# Designing a minibinder for a bacterial START domain

Our target is a START domain-containing protein from a Verrucomicrobiota bacterium, possibly one domain of a longer chain. START domains are best known for holding lipids in a greasy pocket. Every structure and outcome here is computed, not measured, and any of the predicted binding effects could be mistaken.

Target sequence: MRKGTTAVSIACVFSGLATLAGSSRGSLDNSDWVQLSKNDSLAIFARARPGCPIKELRAVGAIDAPNWVVKNVIDGVEDYPSFMPYTTKTKIIERKLNQVISYLRLDPPLVGARDVTVSVSCEAQKHEDGTTSYRVHWEPVNSLGPSPSPGVTRITLDQGSWILEPTDGGKKTIATYTILTDGGGGLPAFVINFANRQGVENLFSAIRKQIGVTKYSLNRPAD

Starting binder, 82 residues: QDLKEELDEKLDDMLDKFLAEHPGFDEEDFEILEKLMLEFMKKFAEKHGFSEEEYEEMKEELKRFMRIVYAIFFPEDFEKDR

A model of the two together, with the target as the first chain:
């Protein structure tokens, strides 16, 4: 019971980016990424957005599982309370063919509870060589979720994406994660930017552990 | 332009530079960083003519936010209520 606890960011797990294949929808901002860190397992970049004190983050790292397994972990929103730190409640509000509306609540220590409702869209792209890439992106849609609760900070900026590309003959994944999120609650930007940076590292660590759980390797994702 | 926004930008820059210079950030590094930020805040308050009451409020707010930073870096120590 008094076990150590994994470090946790107040940053939300989900938030959105269009695909790399959508280069015509890209902006000149894609060239403005500044590398913050790089080691053998993860490279983290940041980009300032005009008029926004919160930095957009991008992380690129390998994950030792087929990308469809990684996709299953990311899709397992109802499992998040068991492995995503400080995520205490999730609820699927609506499922559509290519879209899921999900409510998430996080209860990090010292900073109080936060919540958000997001629209999560996913796509699979088959390539000529028979491999498949997956794209997941989300944006906030609090109007489709529960009303704000007293004492719970409503997150209004939470957008990002995953791009999951196969590598090593489909045995491994190159994952690109992009996030722009503000945990809110009157925290100064330097705390939020710092929390988001640590949150990206913690997210990759959590997923790298979770891919070992057998349930995610049983069936390829629908789509 | 709000003085709060200027202060936040400066603190963010200080944090980024400090982390780049101190790989393997530990509790001793945290103590040094907090001290540097408090010293910067004192100079910032003097430069902009803040009252002693305003400065004390700024100092307590920074300490509160640094406790949050501490919890992010050292969650095992924080969650093991001692």
């Amino acid at each position: 019971m008094r076990k150590g606890t994994t470090a946790v960011s107040i940053a939300c797990v989900f938030s959105g980016l269009a695909t790399l294949a959508g280069s015509s929808r890209g902006s000149l901002d894609n060239s403005d990424w500044v590398q913050l860190s790089k080691n053998d397992s993860l490279a983290i970049f940041a980009r300032a957005r005009p008029g926004c004190p919160i930095k957009e983050l991008r992380a690129v790292g390998a994950i030792d599982a087929p990308n469809w397994v990684v996709k299953n972990v990311i899709d397992g929103v109802e499992d998040y309370p068991s492995f995503m730190p400080y995520t205490t409640k999730t609820k699927i509000i609506e499922r559509k063919l290519n879209q899921v509306i999900s409510y998430l609540r996080l209860d990090p220590p010292l900073v109080g509870a936060r919540d958000v409702t997001v629209s999560v869209s996913c796509e699979a792209q088959k390539h000529e060589d028979g491999t498949t890439s997956y794209r997941v992106h989300w944006e906030p849609v609090n109007s489709l979720g529960p009303s704000p609760s007293p004492g719970v900070t409503r997150i209004t900026l939470d957008q990002g994406s995953w791009i999951l590309e196969p590598t090593d003959g489909g045995k491994k994944t190159i994952a690109t994660y992009t996030i722009l999120t503000d945990g809110g609650g009157g925290l100064p930007a330097f705390v939020i930017n710092f929390a988001n940076r640590q949150g990206v590292e913690n997210l990759f660590s959590a997923i790298r552990k979770q891919i070992g759980v057998t349930k995610y390797s049983l069936n390829r994702p629908a789509d | 332009q709000d003085l709060k926004e200027e202060l936040d930008e400066k603190l963010d820059d200080m944090l980024d530079k400090f982390l780049a210079e101190h790989p393997g950030f530990d509790e001793e590094d945290f103590e040094i960083l907090e001290k540097l930020m408090l010293e910067f805040m004192k100079k910032f308050a003097e430069k902009h003519g803040f009252s002693e009451e305003e400065y004390e409020e700024m100092k307590e707010e920074l300490k509160r936010f640094m406790r949050i930073v501490y919890a992010i870096f050292f969650p095992e120590d924080f969650e093991k209520d001692r």

## The site and the starting template

The site centres on a target helix that offers Phe190, Val191 and Phe194, with Arg197 and Gln198 further along. Around it lie loop residues Pro109, Leu110, Val111, Leu187 and Pro188, and one positive charge, Lys55. It is mostly greasy, with polar groups at its edges.

The binder is a small helical protein. From helix 1, Leu11, Leu15 and Leu19 cover the target's two phenylalanines, while Asp12 and Asp16 form salt bridges with Lys55. Helix 3 adds Leu62, Phe65, Ile68, Val69, Ile72 and Phe73, and helix 4 reaches the target's loops and N-terminal stretch. In each round we change this template, then compare the result with the best design so far.

## p.Phe65Glu

We begin on helix 3 of the binder, where Phe65 rests against the target's Leu187, Pro188 and Val191. The substitution swaps a large aromatic ring for a negatively charged chain.

The new design is a better predicted binder, and it becomes the template. Glu65 still lies against Pro188 and Val191, now with Phe190 as well, but leaves Leu187. Perhaps a charged chain suits a partly water-exposed edge better than a ring does.

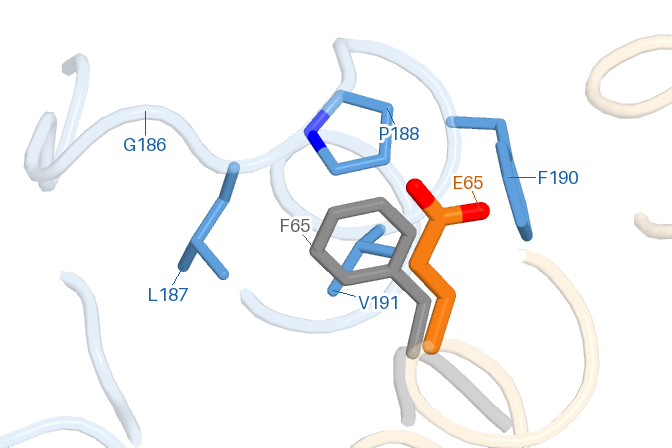
Close-up of p.Phe65Glu, with the old side chain in gray, the new one in orange and target residues Gly186, Leu187, Pro188, Phe190 and Val191 in blue. In every panel, a dashed line is a polar contact in that particular model; some don't hold up in repeat predictions, and the text doesn't count them.

## p.Phe78Gly

On helix 4, the binder's Phe78 sits against the target's Pro109 and Leu110. Glycine removes the side chain altogether.

Predicted binding is essentially unchanged, so the template stays. Gly78 keeps no lasting contact with the target, which suggests that the ring was contributing little here.

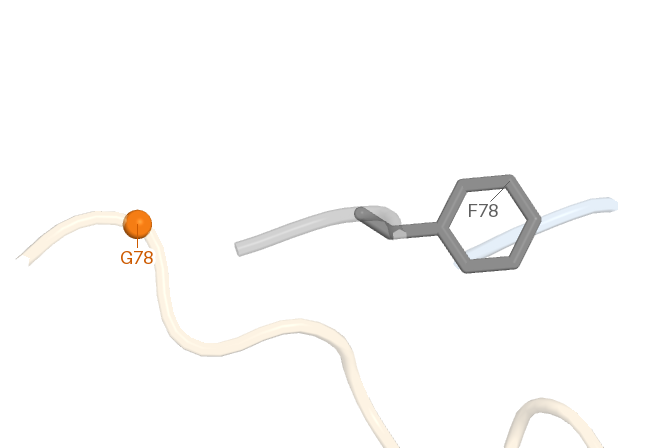
Close-up of p.Phe78Gly, with the old binder laid onto the new pose; no target residue is close enough to be drawn.

## p.Phe78Leu

The same position again, with the same two neighbours, Pro109 and Leu110. This time the ring gives way to a smaller greasy chain.

By the score, this design and the template are level, and the template is kept. Leu78 makes no steady contact with the target either, in keeping with a position that asks little of a greasy side chain.

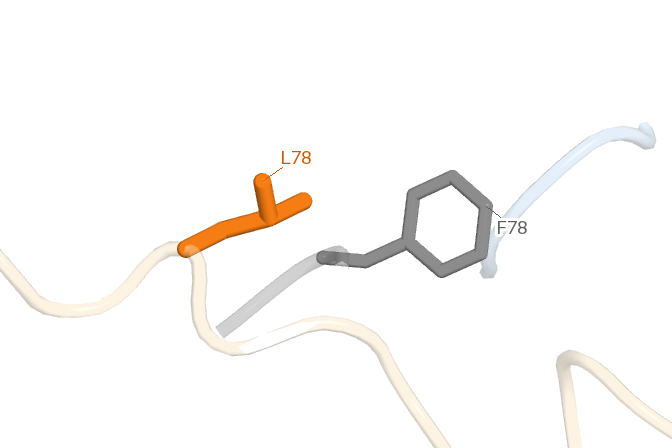
Close-up of p.Phe78Leu, with the old binder laid onto the new pose; no target residue is close enough to be drawn.

## p.Asp12Trp, p.Ile68Trp and p.Ile72Val

Three substitutions arrive together. On helix 1, Asp12 pairs with the target's Lys55, hydrogen-bonds to Asn193 and touches Phe190. On helix 3, Ile68 sits against Val111, and Ile72 against Phe194, Ala195 and Gln198.

The combination is expected to be a far weaker binder, and we set it aside. The model finds no placement it trusts, so the new contacts can't be read. Losing the charge opposite Lys55 and adding two bulky rings could both hurt, but nothing here separates the three changes.

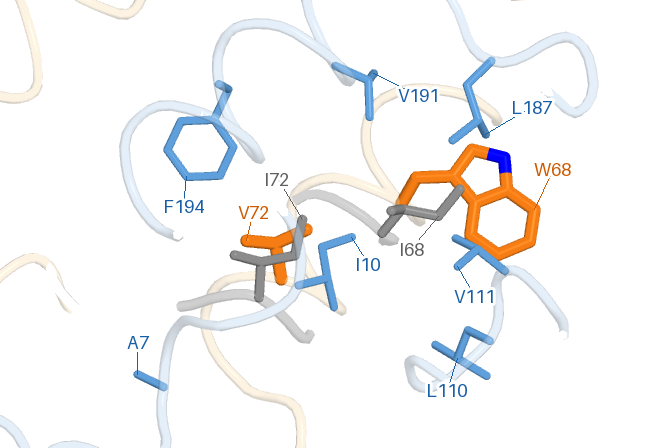
Close-up of p.Ile72Val and p.Ile68Trp, with target residues Ala7, Ile10, Leu110, Val111, Leu187, Val191 and Phe194.

## p.Lys4Tyr

Near the start of helix 1, the binder's Lys4 only grazes the target's Pro188. Tyrosine trades its positive charge for an aromatic ring.

This is a poorer predicted binder, and the template holds. Yet Tyr4 lies against the target's Met1 and Arg2, and the binder's Asp8 and Glu65 both gain salt bridges with Arg2. The contacts alone don't explain the loss; a longer contact list is no guarantee of a better prediction.

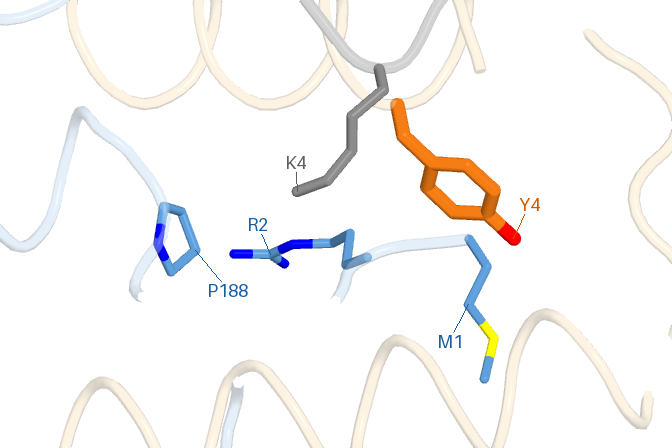
Close-up of p.Lys4Tyr, with target residues Met1, Arg2 and Pro188.

## p.Val69Asp

Val69, on helix 3 of the binder, nestles against the target's Phe194. Aspartate is similar in size but carries a negative charge.

The modelled interaction gets much weaker, and Val69 remains. No dependable pose emerges, so there are no new contacts to interpret. The likely reason is that a charge is poorly suited to a spot facing a greasy aromatic ring.

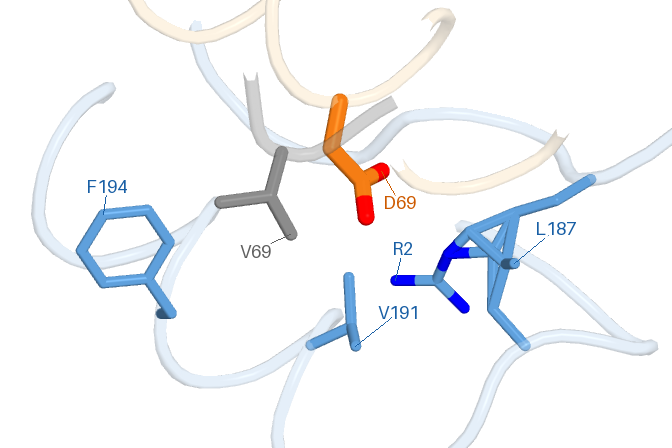
Close-up of p.Val69Asp, with target residues Arg2, Leu187, Val191 and Phe194.

## p.Glu76Gln

On helix 4, Glu76 has no steady contact with the target in the current template. Glutamine keeps roughly the same size and loses the negative charge.

The result is a draw, and the substitution isn't carried forward. Gln76 makes no lasting contact either, so it is unsurprising that the charge seems to matter little.

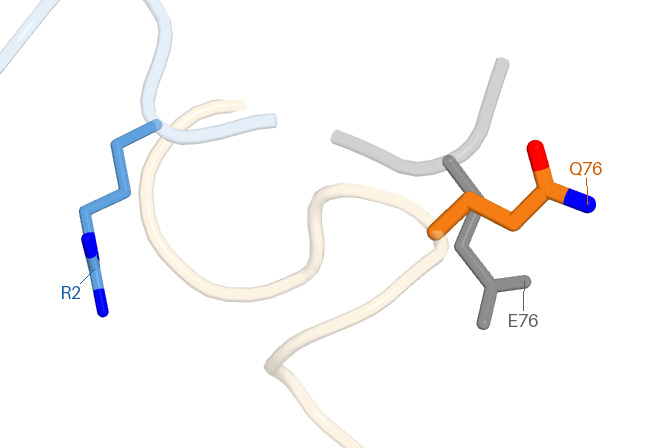
Close-up of p.Glu76Gln, with target residue Arg2.

## p.Glu79Ser

A little further along helix 4, Glu79 also stands clear of the target. Serine is shorter and uncharged.

Predicted binding barely moves, and the template is retained. With no steady target contact before or after, the side chain has little direct influence on the interface.

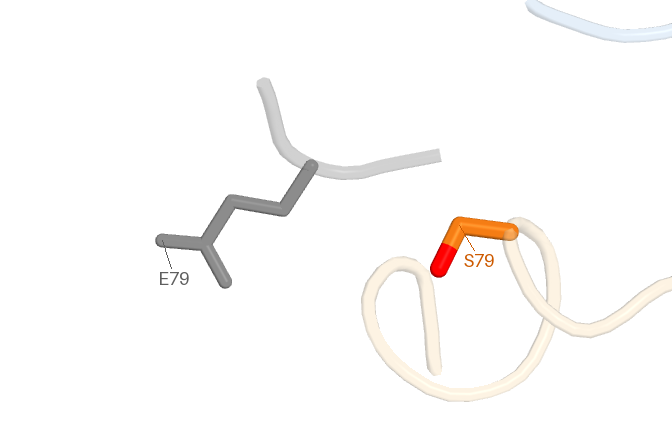
Close-up of p.Glu79Ser, with the old binder laid onto the new pose; no target residue is close enough to be drawn.

## p.Ile68Leu

Back to helix 3, where the binder's Ile68 lies against the target's Val111. Leucine has the same number of atoms and the same greasy character, but branches differently.

It is inferior by the score, so isoleucine stays. Leu68 keeps Val111 and adds Leu110, so contact is not what is missing. The shape of the side chain may matter here, though that is only an inference.

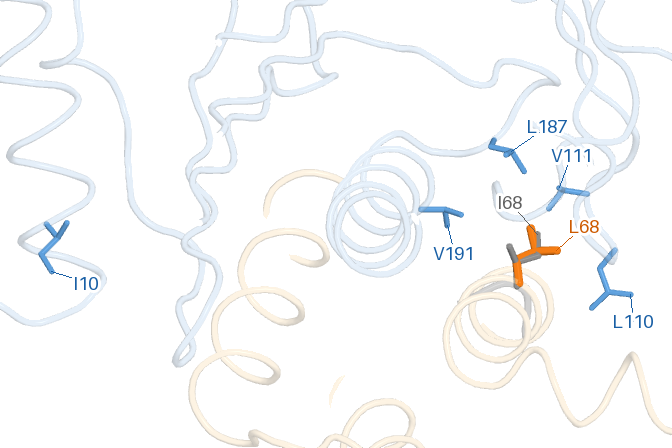
Close-up of p.Ile68Leu, with target residues Ile10, Leu110, Val111, Leu187 and Val191.

## p.Leu19Tyr

On helix 1, the binder's Leu19 touches the target's Phe194 and Arg197. Tyrosine brings a larger, aromatic side chain with a polar tip.

The design is expected to be a weaker binder, and we keep leucine. Tyr19 holds both contacts and adds Leu36, while Phe25, Leu33 and Met37 of the binder also gain contacts. In exchange, Asp12 leaves Phe190 and Ile72 leaves Phe194. The extra bulk may disturb neighbours that were already well placed.

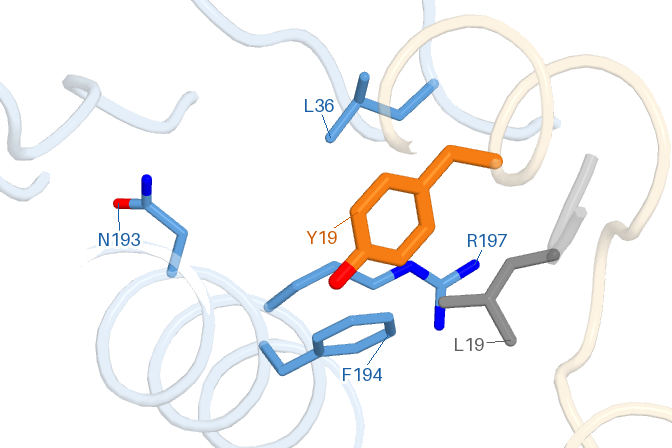
Close-up of p.Leu19Tyr, with target residues Leu36, Asn193, Phe194 and Arg197.

## p.Leu15Ile

One turn earlier on helix 1, the binder's Leu15 rests on the target's Phe194. Isoleucine again changes the branching and not the size.

Here the predicted binding is stronger, and Ile15 joins the template. It reaches both Phe190 and Phe194. Elsewhere, Asp8 meets Phe190, Asp16 meets Leu36, and the backbone of Ala20 hydrogen-bonds with that of Leu36, although Glu65 and Ile72 give up some contacts. A greasy chain shaped to touch both rings is a plausible reason.

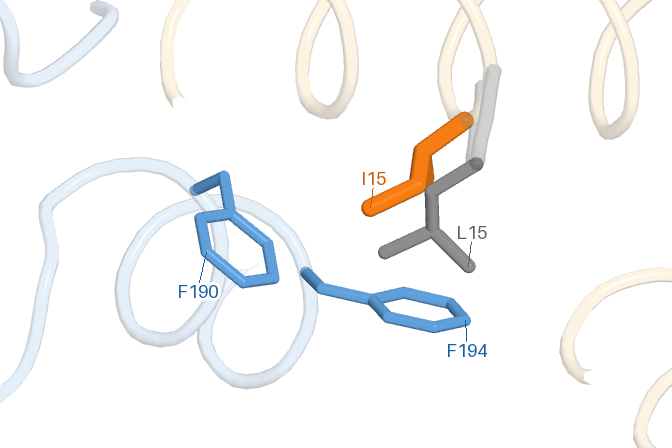
Close-up of p.Leu15Ile, with target residues Phe190 and Phe194.

## p.Glu21Lys

Glu21 lies on helix 1 of the binder without a steady target contact. Lysine reverses its charge.

The score hardly distinguishes the two designs, and the template stands. Lys21 makes no lasting contact either, so even a reversed charge appears to go unnoticed at this distance.

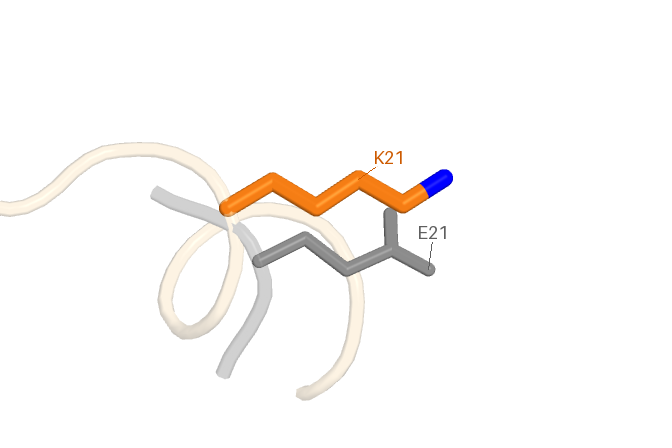
Close-up of p.Glu21Lys; no target residue is close enough to be drawn.

## p.Leu19Thr

We return to Leu19, still against the target's Phe194 and Arg197. Threonine is smaller and carries a hydroxyl.

Predicted binding is about equal, and leucine is kept. Thr19 gives up Phe194 but stays against Arg197 and hydrogen-bonds to it. That polar contact may offset the lost greasy one.

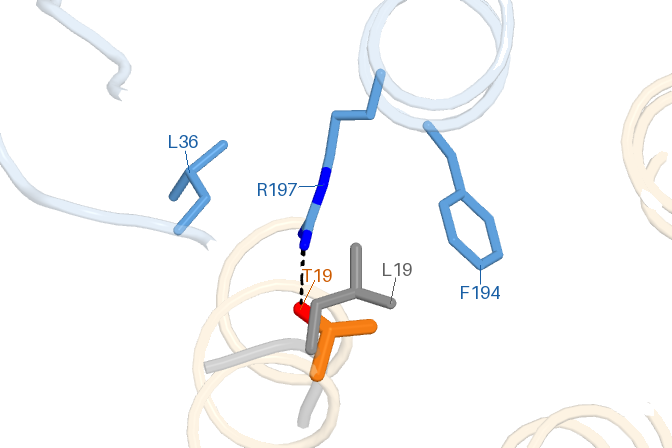
Close-up of p.Leu19Thr, with target residues Leu36, Phe194 and Arg197.

## p.Ile15Leu, p.Leu62Met and p.Glu65Asp

Another trio. Ile15 touches the target's Phe190 and Phe194, Leu62 touches Phe190, and Glu65 lies against Pro188 and Val191. The first substitution restores the original leucine, the second brings a more flexible greasy chain, and the third shortens the acid.

Together they make a much poorer predicted binder, and none is adopted. Leu15 loses Phe190, while Met62 and Asp65 keep their predecessors' contacts. Asp16 gains a salt bridge with Arg197, but the Ala20 backbone hydrogen bond disappears. The contacts don't account for so large a drop, and the three changes can't be judged separately.

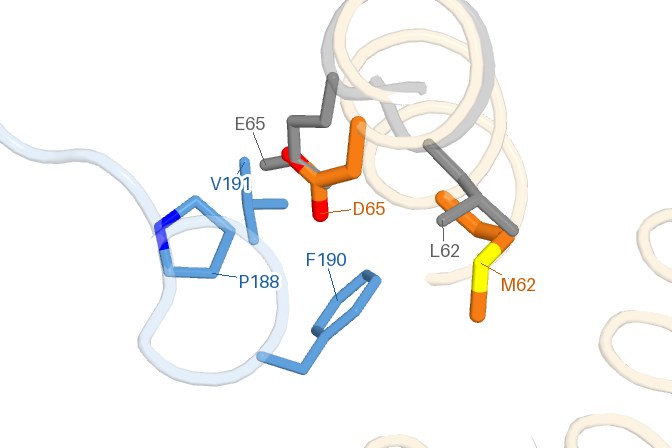
Close-up of p.Glu65Asp and p.Leu62Met, with target residues Pro188, Phe190 and Val191.

## p.Phe74Ile

Phe74 sits in the loop between helices 3 and 4 of the binder, with no steady contact with the target. Isoleucine is greasy too, but smaller and not aromatic.

The modelled interaction gets far weaker, and phenylalanine remains. The pose shifts: Ile74 just brushes the target's Thr6, Val69 gains Val191, and Phe30 and Met66 lose Phe194. Since Phe74 had no steady contact to lose, its role may be to support the binder's own shape.

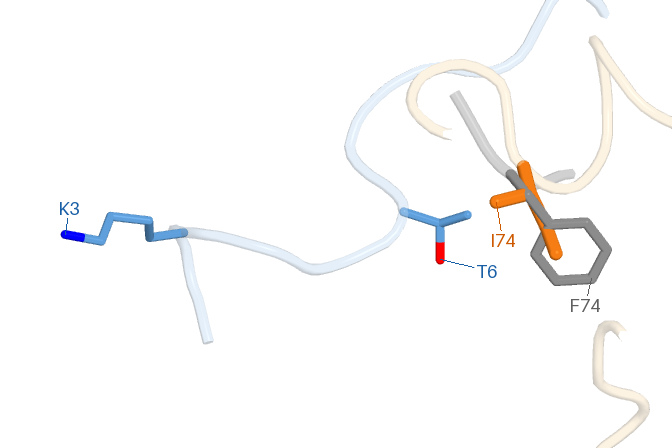
Close-up of p.Phe74Ile, with target residues Lys3 and Thr6.

## p.Val69Met, p.Phe73Arg and p.Phe78Tyr

Three substitutions once more. On helix 3, Val69 sits on the target's Phe194, and Phe73 on Phe194 and Gln198. On helix 4, Phe78 now only skims Pro109.

The trio is superior by the score and becomes the new template. Met69 spans Phe190, Val191 and Phe194. Arg73 keeps both contacts and adds a hydrogen bond to Gln198, while Tyr78 settles against Pro109 and Leu110. Some contacts with Phe194 from Ile15, Phe30 and Leu33 are lost. A longer greasy chain and added polar groups plausibly suit this mixed surface, but the credit belongs to the set.

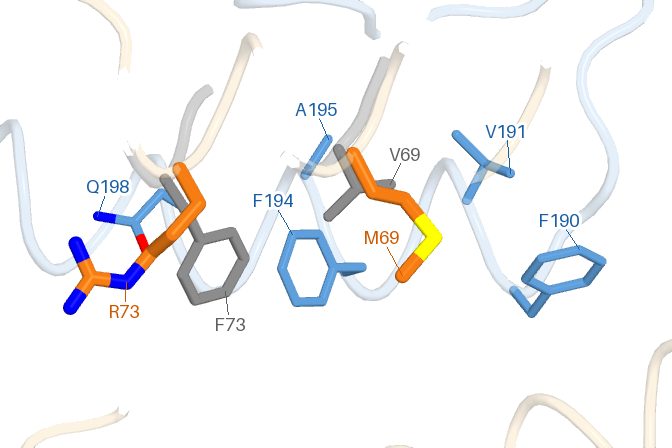
Close-up of p.Phe73Arg and p.Val69Met, with target residues Phe190, Val191, Phe194, Ala195 and Gln198.

## p.Leu11Phe

Last, helix 1 again, where the binder's Leu11 lies against the target's Phe190. Phenylalanine offers a larger, aromatic surface.

The two designs are practically tied, and leucine stays. Phe11 rests on the same Phe190, so either greasy side chain seems to serve.

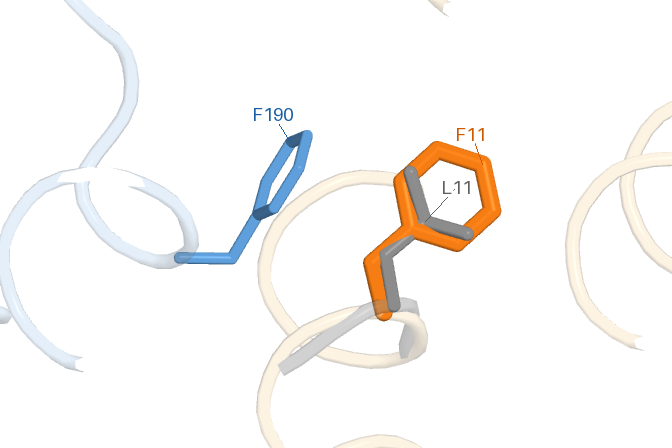
Close-up of p.Leu11Phe, with target residue Phe190.

## The design we end with

The best design is the template from the p.Val69Met, p.Phe73Arg and p.Phe78Tyr round, which also carries p.Phe65Glu and p.Leu15Ile. It is expected to be a far stronger binder than the starting design, and the model places it with confidence.

Final binder: QDLKEELDEKLDDMIDKFLAEHPGFDEEDFEILEKLMLEFMKKFAEKHGFSEEEYEEMKEELKREMRIMYAIRFPEDYEKDR

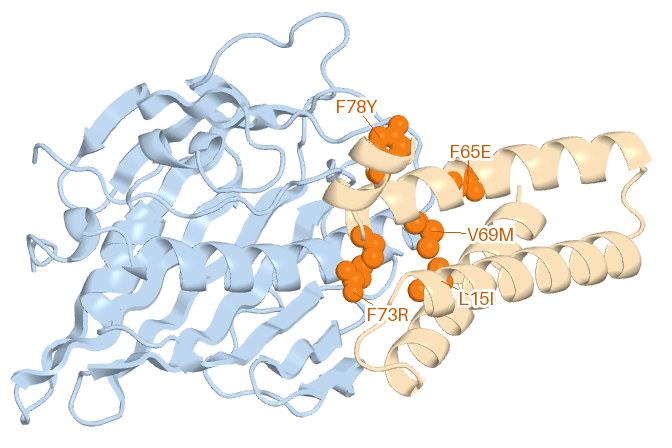
The whole final complex, with the target in pale blue, the binder in pale orange and the side chains that differ from the start shown as orange spheres.

## What this target wants from a binder

The predictions favor a greasy core over the target's Phe190, Val191 and Phe194. On helix 1, position 11 accepts leucine or phenylalanine, and position 15 favors isoleucine over leucine. Position 19 takes leucine or threonine about equally, with tyrosine poorer. On helix 3, leucine at 62 and isoleucine at 72 belong to the final interface, though their replacements were tried only in groups. Position 68 favors isoleucine over leucine. At 69, aspartate alone is strongly disfavored; methionine does well, but only as part of a trio.

Around that core, the predictions favor matched polar groups. Asp12 and Asp16 face Lys55 in the final model, a sensible pairing of charges that no round tests in isolation. Glutamate at 65 beats phenylalanine. Arginine at 73, near Gln198, and tyrosine at 78, near Pro109 and Leu110, share their credit with Met69. At 78, phenylalanine, glycine and leucine score alike in the earlier template.

The predictions advise against a charge facing Phe194 from position 69, and against tyrosine at position 4, despite its added contacts. They also favor keeping Phe74, which hardly meets the target at all. Positions 21, 76 and 79 tolerate the changes tried, so they offer freedom more than gain.